A polar, exposed protein surface poses a chemical problem: its charges and backbone groups already have water as a partner, and a binder must offer something better. The target here, a DUF4377 domain-containing protein from Bacteroidota, presented such a surface, with lysines, acids and serines among a few aromatic side chains. The starting design was a helical minibinder of 73 residues.

Target sequence: MKKVILSLSVFSMVFLASCNNKPKEENVEGTEKEVTELPVGEAKMEAAALNYYEAILPAASSGERTIGLTLNVNGDAEMITDYNNYSPEIVEMGTWKKNDDGTTAVSLVTVGSGSSAKNEMSFKVDGDQLVYVGKEYGTEGLKLKKTEKPAPKDKELMMWVNKKKGTCAVNPPGKGTKECYQISYDKFAPKNDKDWQNFSEEIEGFKYVPGKVQQIKVVRKTRTDNMQDVSMYTYTFKEEVPAK

Starting binder: MSEELKKVVKAVEEKGFTLEELKEIAGDEEKIYDLYKKIEDELGGEGFSKYPKAQLYDLVIEALREIIKEREQ

Structure prediction before any mutation:
């Protein structure tokens, strides 16, 4: 009969509950106006209103890479390239807009590269796909298919840790400096000082050895608490990679 | 061949390696890494926003393969 489901059947009339949620219940006093929920609810709704598109391409160093493009309703854009290896994803951030001809224009800057140069990309919209109009991806091109954005997940990273520490700013800026690790995600330990990067995060359980170059595995976890003035990541030592 | 790969092929060809040297490099991960660091330093002065670190490493590998293939034909 109705599978209905009744929906409603079943719940059928509970669907009015969604109507009840429009309220107001709120005709309500200042307490309701200052409803703390409002900021949190709005933030969650904005995050949930993401359009996400993904492709898997070959990669010479790792076999495959995943390219994910997020277009927020507020005009923000994020592109993440994951080589599915022990290195961090490449993160590019910026803005997007629809052009008059129906194409989607995206303007991005690589996070943490030290460069403000922009990566300008244009996509033709084809149903649930964004089709890149440039030539940087060869004759097969880049076709990003709309899908659900994956939840943040833990990632194992391999990093070189230098025999000496560097100096990092304390957060918030202007509050002084601290010693910090110098690291690299490269496959081989950097031979030049300029190729080490400062790394201001703690690595839980790591026993630093001054004067020794170490390679370690760490687990990077994404924080879920959205606290200000802290990194979105935490790092836990897993093991030291034996010297060859 | 993409425009980015053509740039990297040109940069590798400008090093003046023989075919035997290219094969030796392509067969040794540390030699590939050393070449990649040289290319990164050179291209980092121009247009480096289009070459995220991991992408450039991949392009160096692809460039080595392409040049070797062309010279063996």
């Amino acid at each position: 009969m109705k599978k209905v489901i009744l929906s409603l059947s079943v719940f059928s009339m509970v669907f009015l509950a969604s109507c009840n949620n429009k309220p107001k219940e709120e005709n309500v006093e200042g307490t309701e106006k200052e409803v703390t929920e409002l900021p949190v609810g709005e933030a969650k709704m904005e995050a949930a209103a993401l359009n996400y598109y993904e492709a898997i391409l070959p990669a010479a160093s790792s076999g495959e890479r995943t390219i994910g493009l997020t277009l927020n309703v507020n005009g923000d854009a994020e592109m993440i390239t994951d080589y599915n290896n022990y290195s961090p994803e490449i993160v590019e951030m910026g803005t997007w807009k629809k052009n008059d001809d129906g194409t989607t224009a995206v303007s991005l800057v690589t996070v943490g590269s030290g460069s403000s140069a922009k990566n300008e990309m244009s996509f033709k919209v084809d149903g649930d796909q964004l089709v890149y109009v440039g030539k940087e991806y060869g004759t097969e091109g880049l076709k990003l298919k709309k899908t659900e954005k994956p939840a943040p997940k833990d990632k194992e990273l391999m990093m070189w840790v230098n025999k000496k520490k560097g100096t990092c700013a304390v957060n918030p800026p202007g509050k002084g400096t601290k010693e910090c690790y110098q690291i690299s995600y490269d496959k081989f330990a950097p031979k030049n000082d300029k190729d080490w990067q400062n790394f201001s995060e703690e690595i839980e359980g790591f026993k630093y050895v001054p004067g020794k170059v170490q390679q370690i595995k760490v687990v990077r976890k994404t924080r879920t608490d959205n606290m200000q003035d802290v990194s979105m990541y935490t790092y836990t030592f897993k093991e030291e990679v034996p010297a060859k | 061949m993409s425009e980015e790969l053509k740039k990297v092929v040109k940069a590798v060809e400008e090093k003046g390696f023989t075919l035997e040297e290219l094969k030796e490099i392509a067969g040794d991960e540390e030699k590939i890494y050393d070449l990649y660091k040289k290319i990164e330093d050179e291209l980092g002065g121009e247009g480096f926003s289009k070459y995220p670190k991991a992408q450039l490493y991949d392009l160096v590998i692809e460039a080595l393969r392409e040049i070797i293939k062309e010279r063996e034909q």

All structures and outcomes described here were computed, and none was measured. Each step mutated the working design, meaning the best binder found up to that point.

The first step was Y33→F/Y57→R. Binder Y33, on helix 3, hydrogen-bonded to target D186 and lay against D186 and F188, while Y57, on helix 4, rested on target S61. The binder bearing these mutations was predicted to engage the target far less tightly than the starting design, which stayed in place. No reliable pose emerged. Phenylalanine lacks the hydroxyl that bonded to D186, a plausible cost, though the new arginine could also have been responsible.

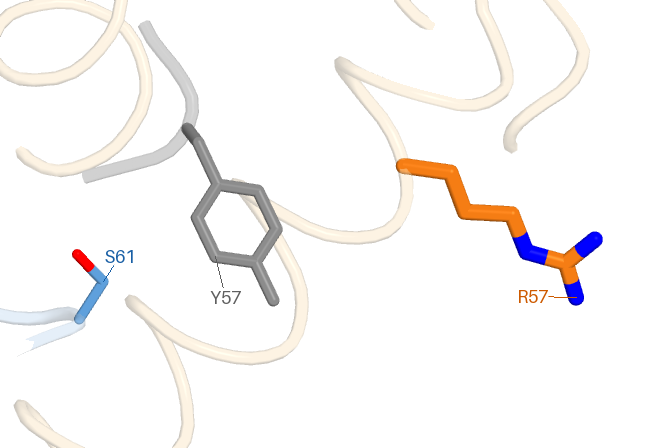
Y57→R near target S61, with the variant laid onto the earlier pose; in close-ups the old side chain is gray, the new one orange and the target's residues blue. Dashes in these pictures mark polar contacts in a single prediction; the text counts only contacts that most of the models share.

Next came E29→L/E62→L. Binder E29 formed a salt bridge with target K187 and touched F188, whereas E62 only grazed target A60. Once both leucines were introduced, the binder became much weaker in the prediction, and they were dropped. The model could not place it with confidence, perhaps because leucine cannot pair with the charge of K187.

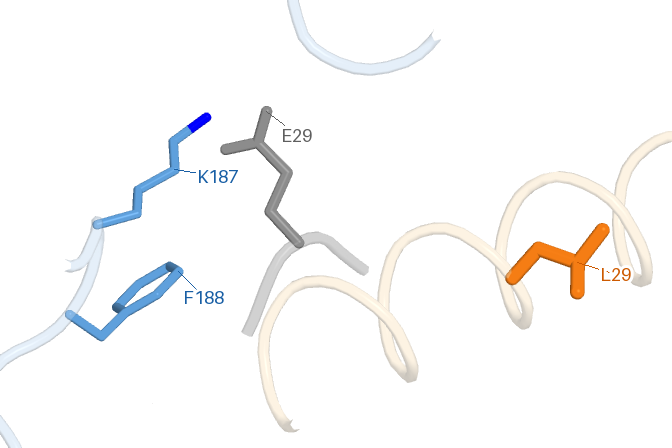
E29→L beside target K187 and F188, with the variant laid onto the earlier pose.

The third step tried E4→L/D58→V. Binder E4, on helix 1, sat against the like-charged target E136. D58, on helix 4, touched the target's A59–S61 stretch, hydrogen-bonding to the backbone of A60 and S61 and to the serine side chain. In this variant the modelled interaction was weakened, so it was set aside. The binder adopted a different pose, with L4 on target I90 and T110, and V58 on S61 and Y83. Valine's side chain cannot accept hydrogen bonds, which may have released that end of the interface.

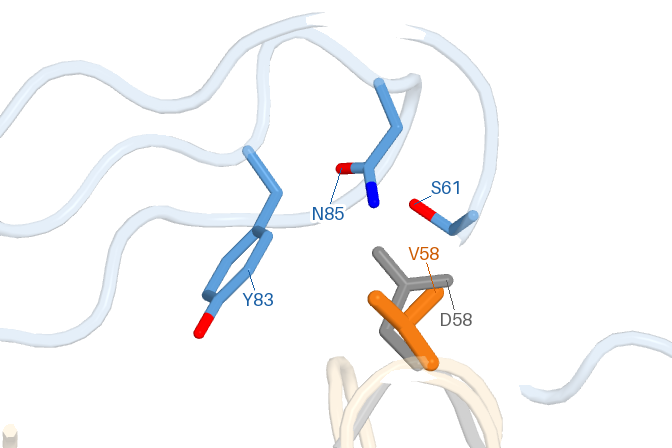
D58→V with target S61, Y83 and N85, the old binder laid onto the new pose.

A54→P/Q55→H altered the beginning of helix 4, where binder A54 leaned on target Y83 and Q55 made a backbone hydrogen bond to it. This variant was a stronger predicted binder and became the working design. H55 kept the hydrogen bond and also packed against Y83, P54 brushed target R65, Y83 and E136, and binder P52 reached target E92. Histidine offers tyrosine a flat ring, and proline can stiffen a helix's first turn, so either might have helped.

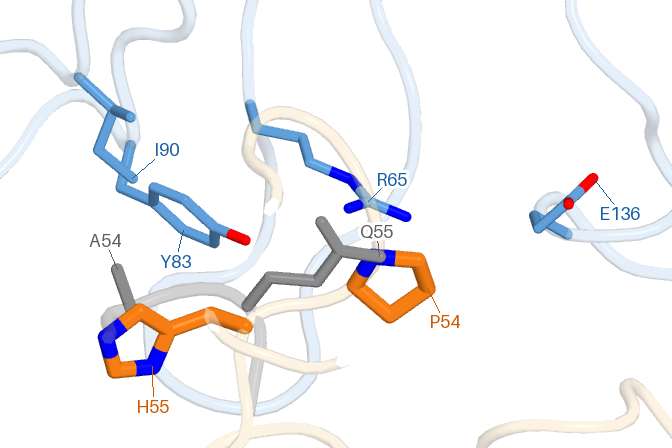
A54→P and Q55→H with target R65, Y83, I90 and E136.

E29→D/K37→V/E40→R followed on helix 3. Binder E29 paired with target K187, K37 bridged target D186 and D195, and E40 sat close to D195, acid against acid. The binder bearing all three was expected to engage the target more tightly, and they were carried forward. D29 retained the K187 bridge, V37 only skimmed N192 and D195, and R40 paired with D195 despite lying near target K194. Binder K53 also gained a bridge to target E92. Turning repulsion into attraction at position 40 was a likely benefit, although the mutations were never separated.

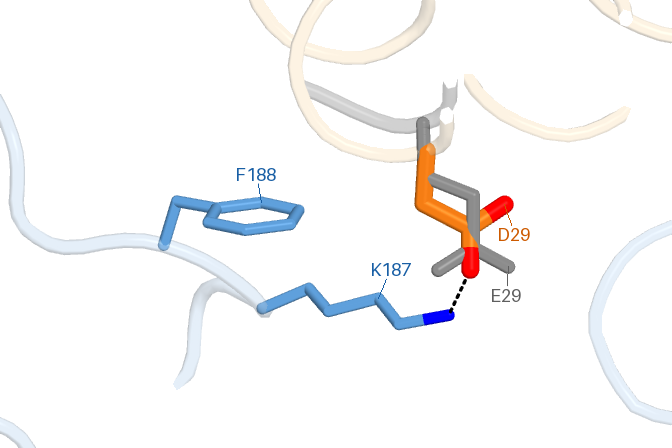
E29→D with target K187 and F188.

The sixth step was V37→K/D58→E. Binder V37 had only faint contact with target N192 and D195, while D58 held its hydrogen bonds to A60 and S61. Once these mutations were introduced, predicted binding fell steeply, no pose was trustworthy, and both were discarded. The restored lysine might have competed with binder R40, or the longer acid might have fitted the loop poorly.

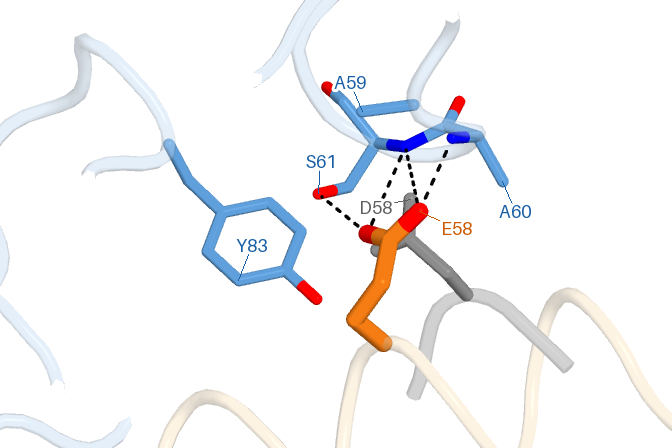
D58→E with target A59, A60, S61 and Y83.

D29→M/Y33→W changed two binder residues facing the target's D186–F188 loop, one bridging K187 and the other hydrogen-bonding to D186. In this variant the computed interaction was weakened, and the working design stood. M29 touched K187 and W33 lay across D186, K187 and F188, but both polar links were gone. Extra nonpolar surface apparently did not repay their loss.

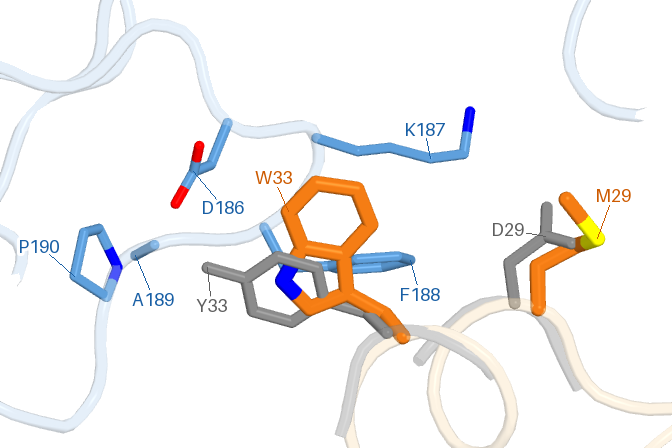
D29→M and Y33→W with the target segment from D186 to P190.

Then came Y57→L/D58→I, at the binder tyrosine resting on target S61 and the aspartate bonded to A60 and S61. This variant was predicted to be a far weaker binder and was not kept. Its placement was uncertain. Isoleucine, like valine, offers the loop no side-chain hydrogen bonds, and losing the neighbouring ring may have added to the damage.

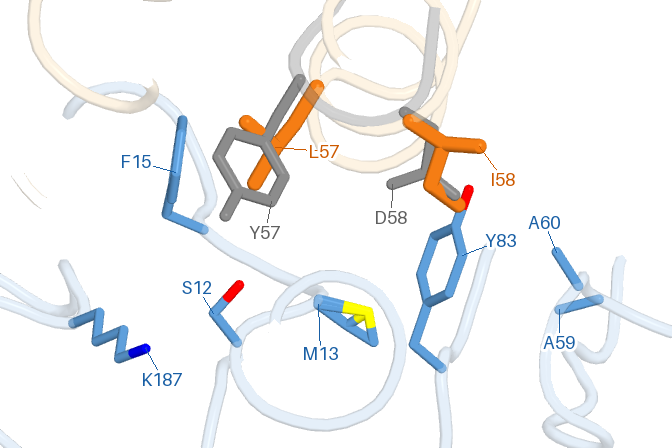
Y57→L and D58→I with target residues including A59, A60 and Y83.

The ninth step, Y33→L/D41→G, replaced the binder's partner for target D186 and F188 and its salt bridge to target K194. The binder bearing this pair was modelled as engaging the target far less tightly, and the pair was dropped. No dependable pose was found. Neither replacement could make the original polar contact, and glycine also tends to loosen a helix.

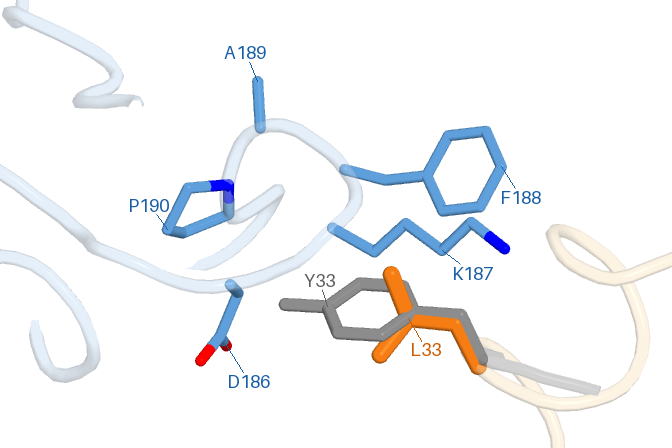
Y33→L with target D186 to P190, the variant laid onto the earlier pose.

Y33→W/D58→E revisited the binder residues hydrogen-bonded to target D186 and to target A60 and S61. Once they were introduced, the binder became weaker by prediction, leaving the working design unchanged. In a shifted pose, E58 preserved the aspartate's hydrogen bonds, while W33 again packed without bonding to D186. Glutamate could therefore fit the loop in this setting, and the missing tyrosine hydroxyl was a reasonable but unproven explanation.

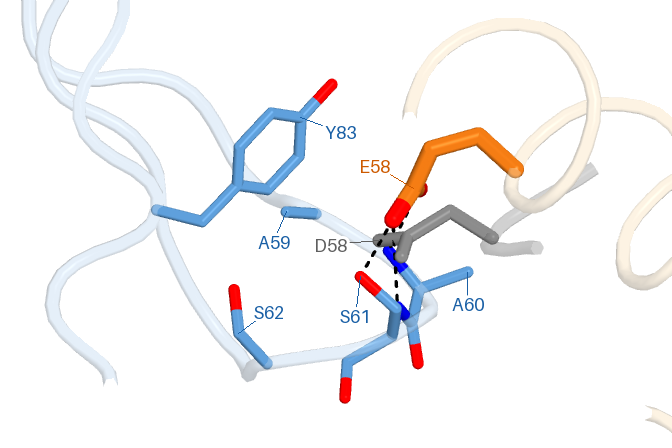
D58→E with target A59, A60, S61, S62 and Y83.

D41→F/P54→D came next. Binder D41 paired with target K194, and P54 by now rested on target R65. In this variant the predicted interaction was greatly weakened, so it went no further. F41 hardly reached K194, and D54 lay on Y83 and hydrogen-bonded to N85. The pose moved, and binder E30 lost its bridge to target K191. New contacts from binder K50 to target T110, K118 and N119 seemingly could not offset two lost ion pairs and the missing proline.

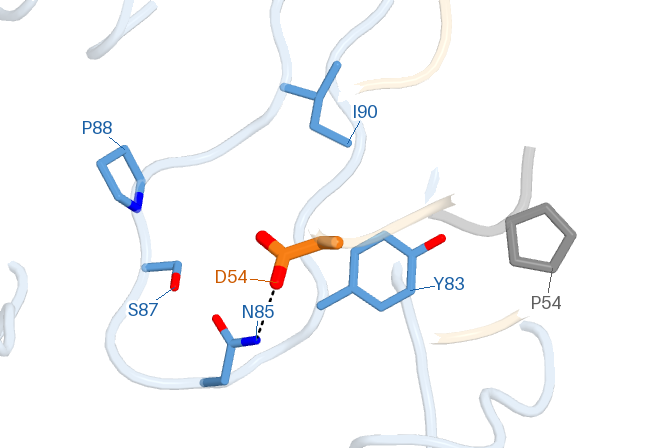
P54→D with target Y83, N85, S87, P88 and I90, the old binder laid onto the new pose.

The twelfth step was E30→P/R40→F/P54→Q. Binder E30 touched target F188 and bridged K191, R40 bridged target D195, and P54 met target R65. This variant was computed to be a much weaker binder and was abandoned. It had no convincing pose. Two charged partners had been removed, and the new proline may have distorted helix 3.

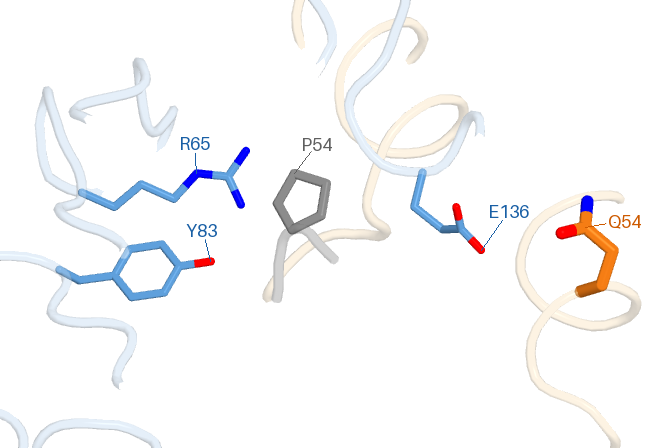
P54→Q near target R65, Y83 and E136, the variant laid onto the earlier pose.

K53→R/D58→T/E62→A ran along helix 4. Binder K53 bridged target E92 and touched Y137, D58 bonded to A60 and S61, and E62 grazed A60. The binder bearing these mutations was expected to engage the target far less tightly, and none was retained. The pose shifted, leaving R53 loosely near target S184, D186, D195 and Q197, T58 merely touching A60, and A62 without a lasting contact. Binder H55 also lost its bond to target Y83. Threonine, though polar, appeared unable to replace a carboxylate.

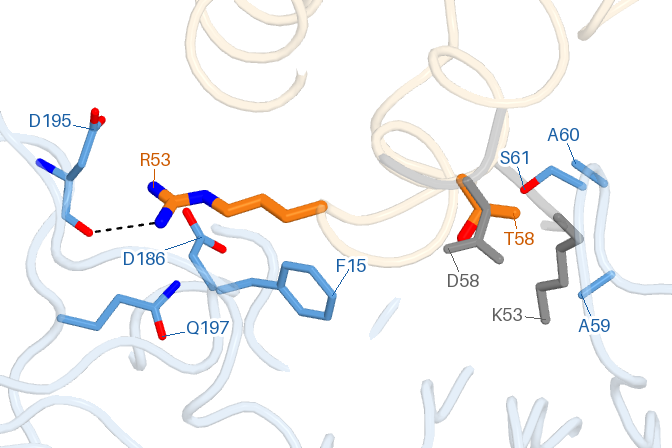
K53→R and D58→T with target residues including A60, S61, D186 and D195, the old binder laid onto the new pose.

E4→K/K50→H changed two peripheral binder residues: E4 just reached target E136, and K50, in the loop before helix 4, just reached target S115. Once these were introduced, the binder became tighter in the model and took over as the working design. H50 hydrogen-bonded to the backbone of target S113 and packed on S115, while K4 remained marginal. As the pose adjusted, binder E3 made a backbone hydrogen bond to target E136, P52 met I90, and K53 switched from E92 to D186. The histidine's contacts offered the more visible explanation, but the charge reversal near E136 may also have mattered.

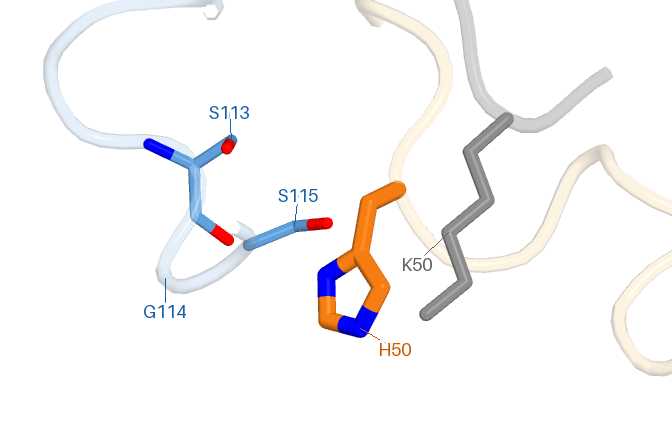
K50→H with target S113, G114 and S115.

Another step tried Y33→H/H50→D/E62→L. Binder Y33 bonded to target D186, H50 bonded to the S113 backbone, and E62 lay at the edge of A60. In this variant the predicted interaction was weakened, and it was not adopted. H33 still packed on D186 and F188 without the hydrogen bond, D50 had no steady partner, and L62 settled on A60. The pose shifted and binder H55 stopped packing on target T81 and Y83. One added nonpolar contact probably could not cover these losses.

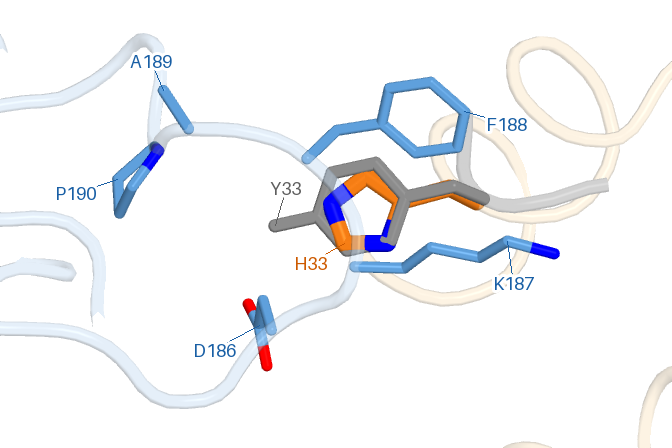
Y33→H with the target segment from D186 to P190.

The best design overall thus carried E4→K/E29→D/K37→V/E40→R/K50→H/A54→P/Q55→H. It was predicted to bind far better than the starting design, with a confidently modelled interface.

Final binder: MSEKLKKVVKAVEEKGFTLEELKEIAGDDEKIYDLYVKIRDELGGEGFSHYPKPHLYDLVIEALREIIKEREQ

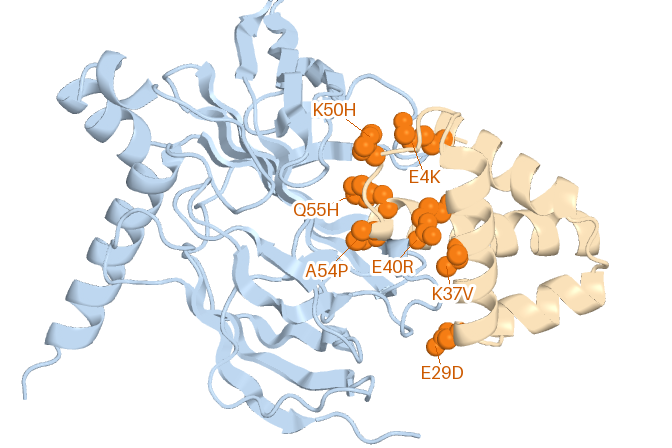
The final complex, with the target pale blue, the binder pale orange and side chains that differ from the start as orange spheres.

For this target, the predictions favored polar contacts matched in charge and reach, though mutations always came in groups and single-position preferences remain inferences. On helix 3, they favored tyrosine at 33 for target D186 and F188, acids at 29, 34 and 41 for target K187, K191 and K194, and arginine at 40 for target D195. On helix 4, they favored aspartate at 58 for the target's A60–S61 loop, flanked by binder Y57 and I61, with proline at 54 and histidine at 55 against target Y83 and I90. Histidine at 50 suited the target's S113–S115 loop. They disfavored trading salt bridges for hydrophobic bulk, putting a branched side chain at 58, and replacing Y33, even with another aromatic ring.